Shaping a minibinder against a bacterial peptidase C39-like domain

A lone tryptophan sits on a short stretch of helix in this binding site, surrounded by charged and polar side chains, a pair of tyrosines and several loops. The site belongs to a bacterial peptidase C39-like domain-containing protein, and the binder is a helical minibinder of 85 residues. Every structure and outcome here is computed, and none has been measured.

Target sequence: MTQIKYVSKRNYSDKKPWLQFGAPNRNEYEKWSPEVCGICCLKMIGDAYGFTSNTSLYQLAMECKQKGGFKELPTGEIQGVFHKPLLDLARSYGLDGNIESNLDLEKITAALQNDRFVILSLDKSKVDPRLKGGHLVLVHAYESASETFLINDPEPILAEDGQNVEIDFNRLEKISNKKGLIIWQGEKI

Starting binder: DPLRRLLAAVRAQRPRSTGPERRRVKEKLVRLLLDDDDDEEHNAEDAAAVADFVGGISAEAVASAVASGRRSYSEEERQRLLDQL

Predicted complex (target, then binder):
């Protein structure tokens, strides 16, 4: 049984949020903190096993960038996180997993029942039409009595608070991009 | 009260704004009102971003309201006002 401690990508009430984020200065924090929803999901999983407890979001993001997880465009736009490098990063910390391109809710439920975690891509425009693009969230539990999933949302768009958001099967089906990663603890040697 | 009017104008954008936009603006207001950093370039950028979010107000007016709020209210009072956003 694995307890998940919530991680969000930004602390909006902190005077100097780059310190907790692990960035060297405000400019690096402002550049990278919008991009780390998938990194937050990985850190929540890694922290639950003690693998990433001493590793900041910034350090994880920079390691992922080194593995090809982000692409900086000439316009200054950052694309990412790309799923293969995110999985490579997870593996470098003792986790394992799969990249899934047909990640329906039955696969998510099965993964959760086998003590695995799901990093799921959502279509933000189906949550709020004024938002655009994909967004990665951590699906970490399924409650069969209420037929609901528990989601940690690193940049809250599903509710005001991103910790343990309850979402039913039908709602999640409508907003899912049906792709992401299934992550679990790697084999001990 | 210039700070209270600014914060009311920020709150008035709720029907037209997304959660991420509102939180980004709140983060900038936290820096402007609570951070004792003297970096004028960052403060100017943050004031301009708040002005763009509100609409119909200049970056200079935002900066003036912030300065007024820092003179008129303690840090604890400014925090309480920000928590209402």
């Amino acid at each position: 049984m694995t307890q998940i401690k919530y991680v969000s990508k930004r602390n909006y009430s902190d005077k100097k949020p780059w310190l907790q984020f692990g960035a060297p200065n405000r400019n690096e924090y402002e550049k990278w903190s919008p991009e780390v929803c998938g990194i937050c999901c990985l850190k929540m999983i890694g922290d639950a096993y003690g693998f990433t407890s001493n590793t900041s979001l910034y350090q994880l993001a920079m390691e992922c960038k080194q593995k090809g997880g982000f692409k900086e465009l000439p316009t200054g736009e950052i694309q990412g996180v790309f799923h293969k490098p995110l999985l490579d990063l997870a593996r470098s910390y003792g986790l394992d997993g799969n990249i899934e391109s047909n990640l329906d809710l039955e696969k998510i439920t099965a993964a959760l029942q086998n003590d695995r975690f799901v990093i799921l891509s959502l279509d933000k425009s189906k949550v709020d039409p004024r938002l655009k693009g994909g967004h990665l969230v951590l699906v970490h539990a399924y409650e069969s009595a209420s037929e609901t999933f528990l989601i940690n949302d690193p940049e809250p768009i599903l509710a005001e608070d991103g910790q343990n958001v309850e979402i039913d099967f039908n709602r999640l089906e409508k907003i899912s991009n049906k792709k992401g990663l299934i992550i679990w603890q790697g084999e001990k040697i | 009260d210039p700070l209270r009017r600014l914060l009311a104008a920020v709150r008035a954008q709720r029907p037209r704004s997304t959660g991420p936009e509102r939180r980004r603006v709140k983060e900038k207001l936290v820096r402007l009102l609570l951070d004792d950093d003297d970096d004028e370039e960052h403060n100017a950028e943050d004031a301009a971003a708040v002005a763009d979010f509100v609409g119909g107000i200049s970056a200079e007016a935002v900066a003036s309201a912030v300065a007024s709020g820092r003179r008129s209210y303690s840090e604890e009072e400014r925090q309480r006002l920000l928590d209402q956003l």

The binder's second helix supplies much of the starting interface, running from the target's Glu155 and Ile157 past Tyr12 to Lys15. The loop before it touches the target's Arg130, the third helix meets Arg26, and the fifth reaches Lys15. Each variant is compared with the reference, meaning the best design so far, beginning with the starting binder.

What happens with P15S/V30R/D35A/H42D, spread over two loops and two helices? Predicted affinity decreases. In the reference, the binder's Pro15 makes a backbone hydrogen bond to the target's Arg130, Val30 rests against Ser13, Asp35 grazes Lys15, Lys16 and Trp18, and His42 lies on Arg26 while hydrogen bonding to Asn27. The variant cannot be placed reliably on the target, so its contacts are unknown and no single edit can be blamed.

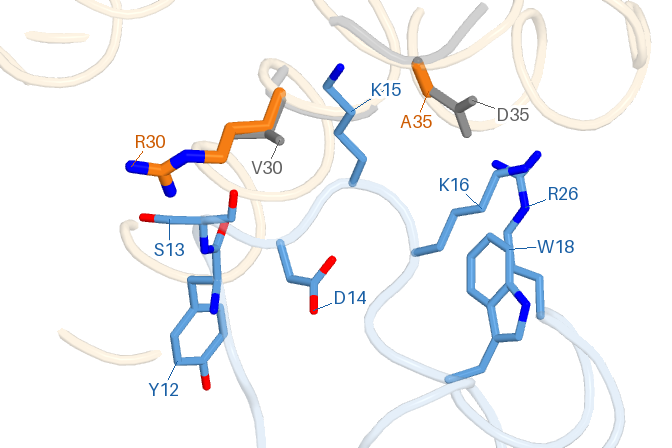
V30R and D35A, laid onto the earlier design's pose near the target's Ser13, Lys15 and Trp18, with old side chains gray, new ones orange and target residues blue. These views use one predicted model apiece and draw its polar contacts as dashes; only those that persist from model to model count as bonds in the text.

How does E27Q, in the second helix, fare alone? It underperforms in silico. The binder's Glu27 forms a salt bridge with the target's Arg10, lies against Tyr12 and hydrogen bonds to Tyr29. Glutamine keeps the shape but drops the charge, and the complex no longer has a dependable pose. In this version of the binder, the pairing with Arg10 may be a needed anchor.

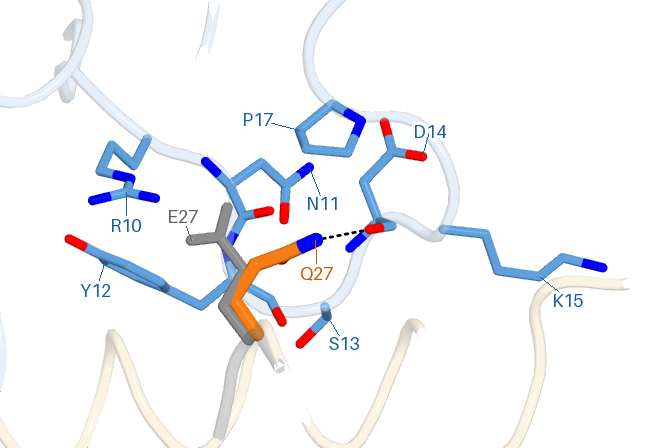
E27Q among the target's Arg10, Asn11 and Tyr12.

What about R24D, a charge reversal one turn earlier in that helix? Computed binding goes up. The binder's Arg24 only brushes the target's Tyr12, whereas Asp24 forms a salt bridge with Arg10. Offering an acid to a target arginine, in place of another positive charge, is the likely benefit. Elsewhere, the binder's Glu27 settles against Tyr29, Asp37 touches Lys16, and Asp38 pairs with Arg26. R24D is carried forward into the reference.

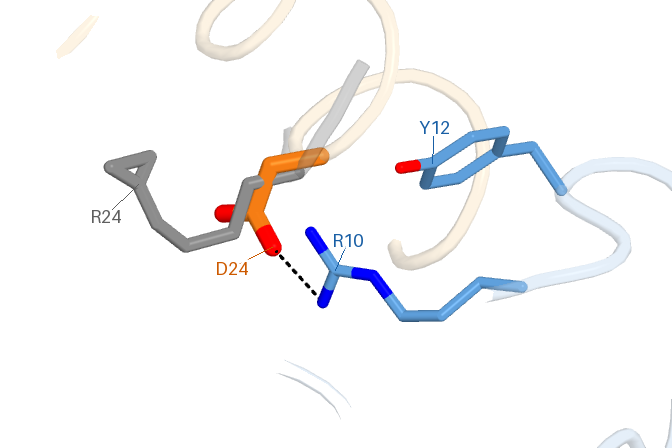
R24D beside the target's Arg10 and Tyr12.

How does the third helix take H42F? This edit is expected to hurt. The binder's His42 both leans on the target's Arg26 and hydrogen bonds to Asn27. Phenylalanine retains a flat ring but has no polar atoms for that bond. The lost bond could matter here, though the variant gives no trustworthy pose in which to check.

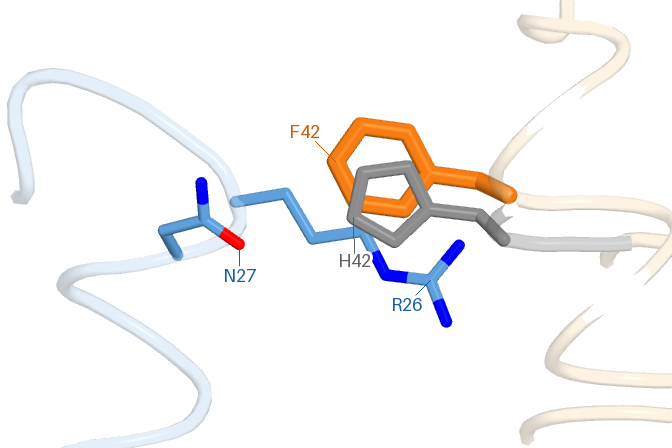
H42F next to the target's Arg26 and Asn27.

What does R31F do in the second helix? Predicted affinity increases greatly. The binder's Arg31 has mixed surroundings: it touches the target's Trp18 and Arg26 and forms a salt bridge with Glu30, but its charge lies close to that of Arg26. Phe31 nestles against Lys15, Pro17, Trp18 and Arg26, while the binder's Lys28 takes over the pairing with Glu30.

Proline, tryptophan and the hydrocarbon stems of lysine and arginine together offer a good surface for an aromatic ring. The gain probably comes from covering that surface while removing a repulsion. R31F joins the reference.

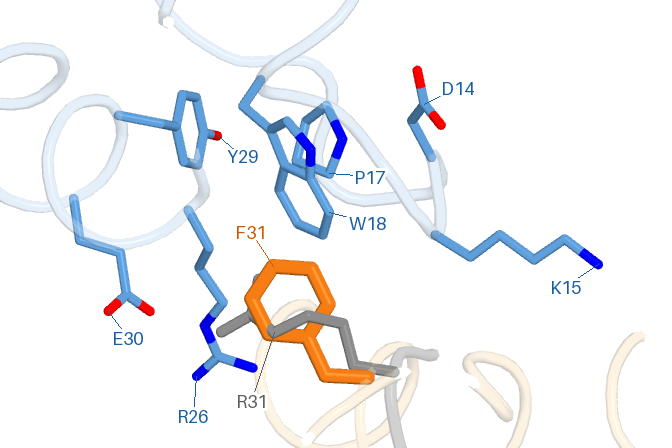
R31F with the target's Lys15, Pro17, Trp18, Arg26 and Glu30.

And V30R next door, this time by itself? Computed binding goes down. The binder's Val30 fits against the target's Ser13 and Lys15. Arg30 contacts Tyr12 and Ser13 and hydrogen bonds to their backbone, but it leaves Lys15, and Phe31 loses touch with that lysine too. The new hydrogen bonds apparently do not repay the disturbed packing.

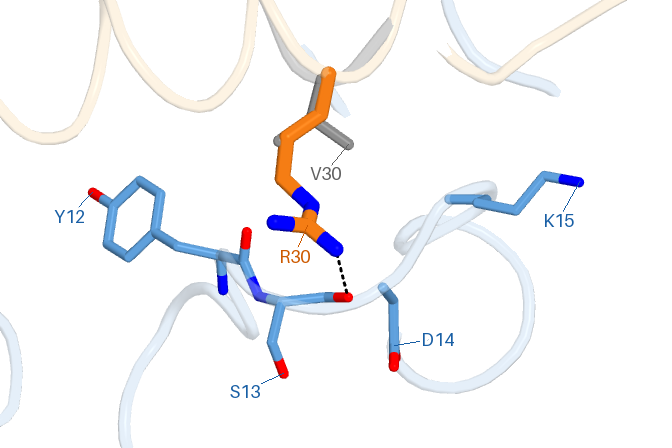
V30R alongside the target's Tyr12, Ser13 and Lys15.

What comes of H42D, which puts an acid in the third helix? The variant underperforms the reference in silico. Asp42 still touches the target's Arg26, as the histidine does, but makes no salt bridge with it and gives up the hydrogen bond to Asn27. The binder's Asp37 also loses Lys16, and Asp38 loses its pairing with Arg26. Placing opposite charges near each other does not guarantee that they pair.

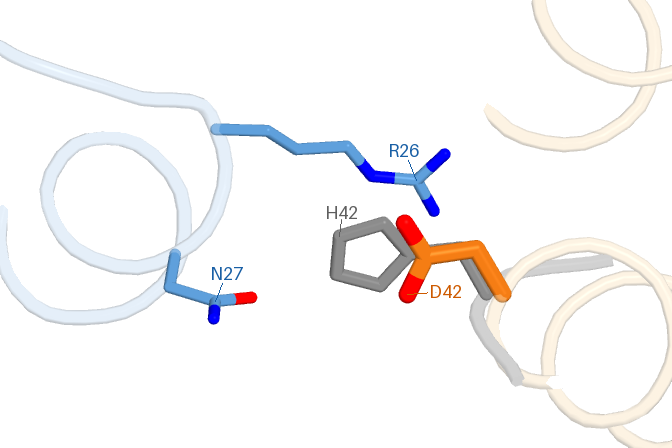
H42D near the target's Arg26 and Asn27.

How does the combination E27Q/D35S/H42F/Q79R compare? It outperforms the reference in silico. The binder's Gln27 gives up the salt bridge to the target's Arg10, keeps its contacts with Tyr12 and Tyr29, and adds a hydrogen bond to the backbone of Asn11. Phe42 lies on Arg26 without bonding to Asn27. Ser35, in a loop, only skims Lys15, and Arg79 in the fifth helix lightly touches Ser13 and Lys15, where glutamine has no lasting contact. The binder's Asp37 and Asp38 lose their links to Lys16 and Arg26.

E27Q and H42F each lower predicted affinity when made alone in earlier references, so context matters. Perhaps Asp24 now satisfies the target's Arg10 and Phe31 steadies the interface enough to accommodate them. No edit can be credited separately, and all four are carried forward.

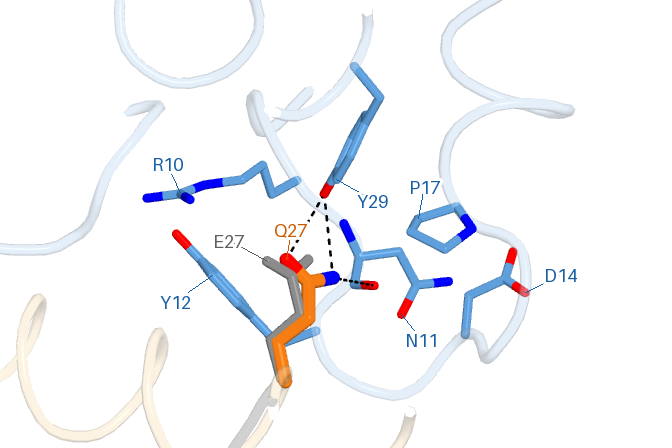
E27Q surrounded by the target's Arg10, Asn11, Tyr12 and Tyr29.

What follows from E75F in the fifth helix? Computed binding drops sharply. The binder's Glu75 forms a salt bridge with the target's Lys15, and Phe75 can only lean against it. The binder's Phe31 and Leu34 lose their contacts with that lysine, and Phe42 comes away from Arg26. The acid may hold Lys15 where the second helix can pack around it.

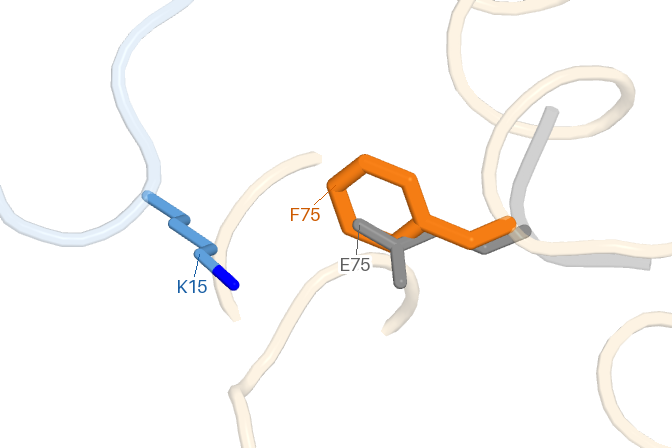
E75F beside the target's Lys15.

How does the second helix respond to Q27W? Predicted affinity decreases steeply. The binder's Gln27 sits against the target's Tyr12 and Tyr29, hydrogen bonding to Tyr29 and the Asn11 backbone. With tryptophan, no convincing pose emerges. Despite the aromatic neighbors, a large rigid ring probably cannot fit this space or reproduce those bonds.

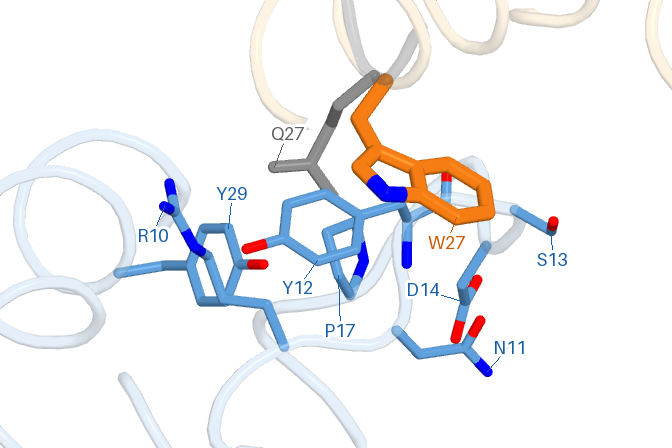
Q27W, laid onto the earlier design's pose, among the target's Asn11, Tyr12 and Tyr29.

What is the effect of D24E/F42N/D46H/E75S? Together these edits are expected to hurt badly. The binder's Glu24 preserves the salt bridge to the target's Arg10. Asn42 trades contact with Arg26 for a hydrogen bond to Asn27. In the same helix, His46 replaces a salt bridge to Arg26 with simple packing, and hydrogen bonds to Glu30 where aspartate faces a like charge. Ser75 lets go of Lys15, as does Phe31.

New contacts appear, including the binder's Asp37 pairing with Arg26, without making up the difference. The loss at Lys15 echoes E75F and is a reasonable suspect, but the other edits may share responsibility.

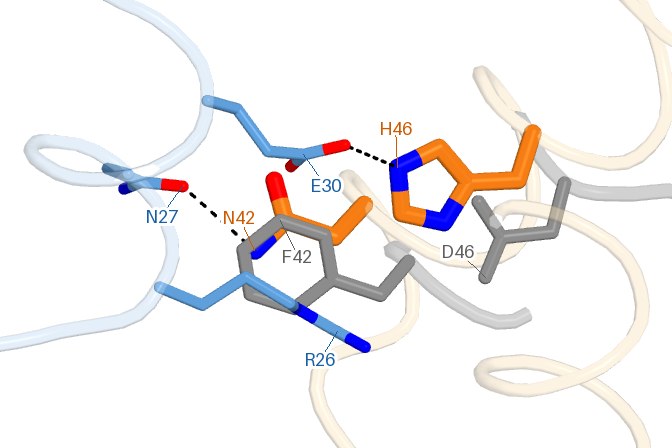
F42N and D46H facing the target's Arg26, Asn27 and Glu30.

What does K26Y bring to the second helix? Computed binding stays about the same. The binder's Lys26 hardly reaches the target's Tyr12 and Ser13, while Tyr26 packs against both. Meanwhile Gln27 loses its hydrogen bond to the Asn11 backbone. The changes may cancel, and the reference keeps its lysine.

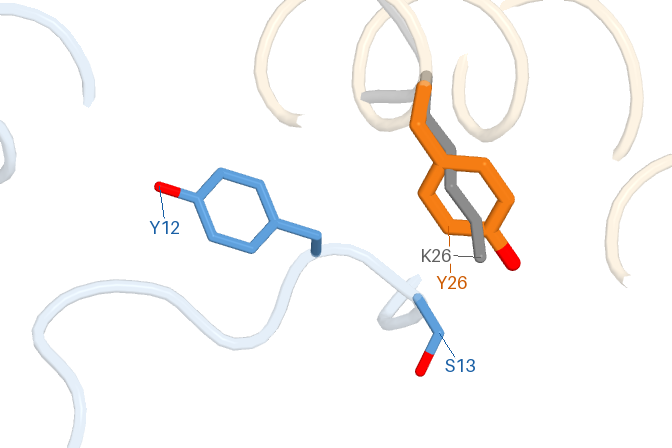
K26Y against the target's Tyr12 and Ser13.

How does Q27R turn out? It underperforms in silico by a wide margin. The binder's Arg27 still touches the target's Tyr12 and reaches Glu30 for a salt bridge, but the glutamine's hydrogen bonds are gone and the new charge lies near Arg10 and Arg26. The binder's Lys28 loses its own pairing with Glu30, and Arg23 loses Glu155. Repulsion and lost bonds seem to outweigh a salt bridge that is merely taken from a neighbor.

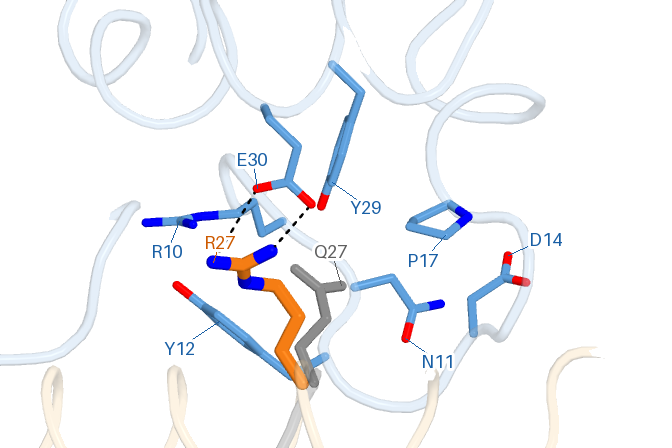
Q27R amid the target's Arg10, Tyr12, Tyr29 and Glu30.

What happens when R22A trims a side chain near the start of the second helix? Predicted affinity decreases. The binder's Arg22 forms a salt bridge with the target's Glu160, which alanine cannot reach. The binder's Gln27 also shifts, leaving Asn11 and Tyr29 for the backbone of Tyr12 and Asp14, and Arg16 gains a backbone hydrogen bond to Arg130. The salt bridge may help keep the whole helix in position.

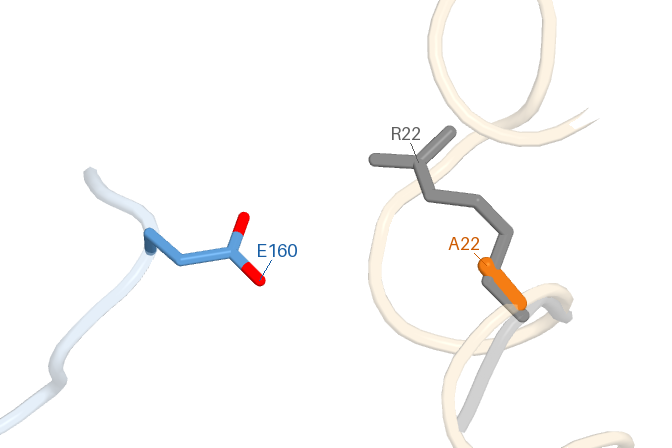
R22A near the target's Glu160.

And what of Q27K? Computed binding goes down a long way, and the variant has no reliable pose. The binder's Gln27 can both donate and accept hydrogen bonds among the target's Asn11 and Tyr29, whereas lysine only donates. Like arginine, it would also bring positive charge toward the target's Arg10, a plausible shared cause.

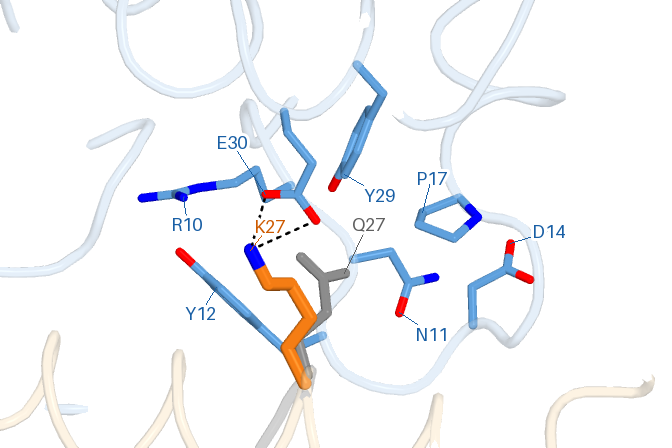
Q27K with the target's Arg10, Asn11, Tyr12 and Tyr29.

The best design overall carries R24D/E27Q/R31F/D35S/H42F/Q79R. It far outperforms the starting binder in silico, and its interface is predicted with confidence.

Final binder: DPLRRLLAAVRAQRPRSTGPERRDVKQKLVFLLLSDDDDEEFNAEDAAAVADFVGGISAEAVASAVASGRRSYSEEERRRLLDQL

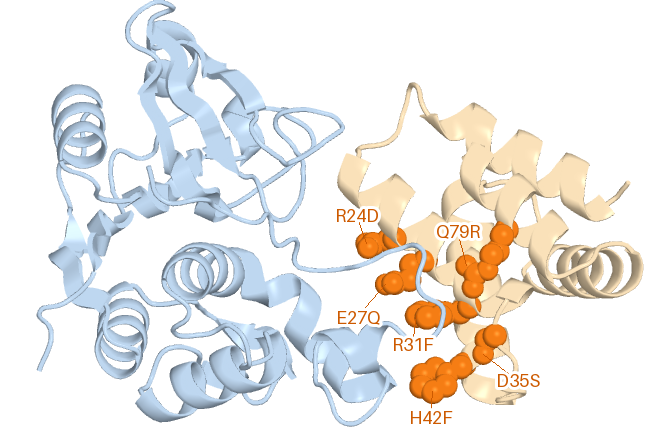
The whole final complex, with the target pale blue, the binder pale orange and side chains that differ from the start as orange spheres.

The predictions favor a binder whose second helix matches this target patch by patch. At binder position 31, they favor phenylalanine against the target's Pro17, Trp18, Lys15 and Arg26, with a compact valine beside it at position 30. They favor an acid at binder position 24 for the target's Arg10, another at 75 for Lys15, and arginine at 22 for Glu160. The binder's Arg14, Arg23 and Asp46 also form modelled salt bridges, though none is tested alone.

Binder position 27 suits a medium-sized polar side chain that hydrogen bonds to the target's Tyr29, either glutamate or, in the final setting, glutamine. Position 42 fares best with a flat ring on the target's Arg26, with histidine or phenylalanine depending on context, while position 26 accepts lysine or tyrosine. The predictions argue against tryptophan or positive charge at binder position 27, arginine at 30, aspartate at 42, and new contacts that come at the expense of those around the target's Lys15.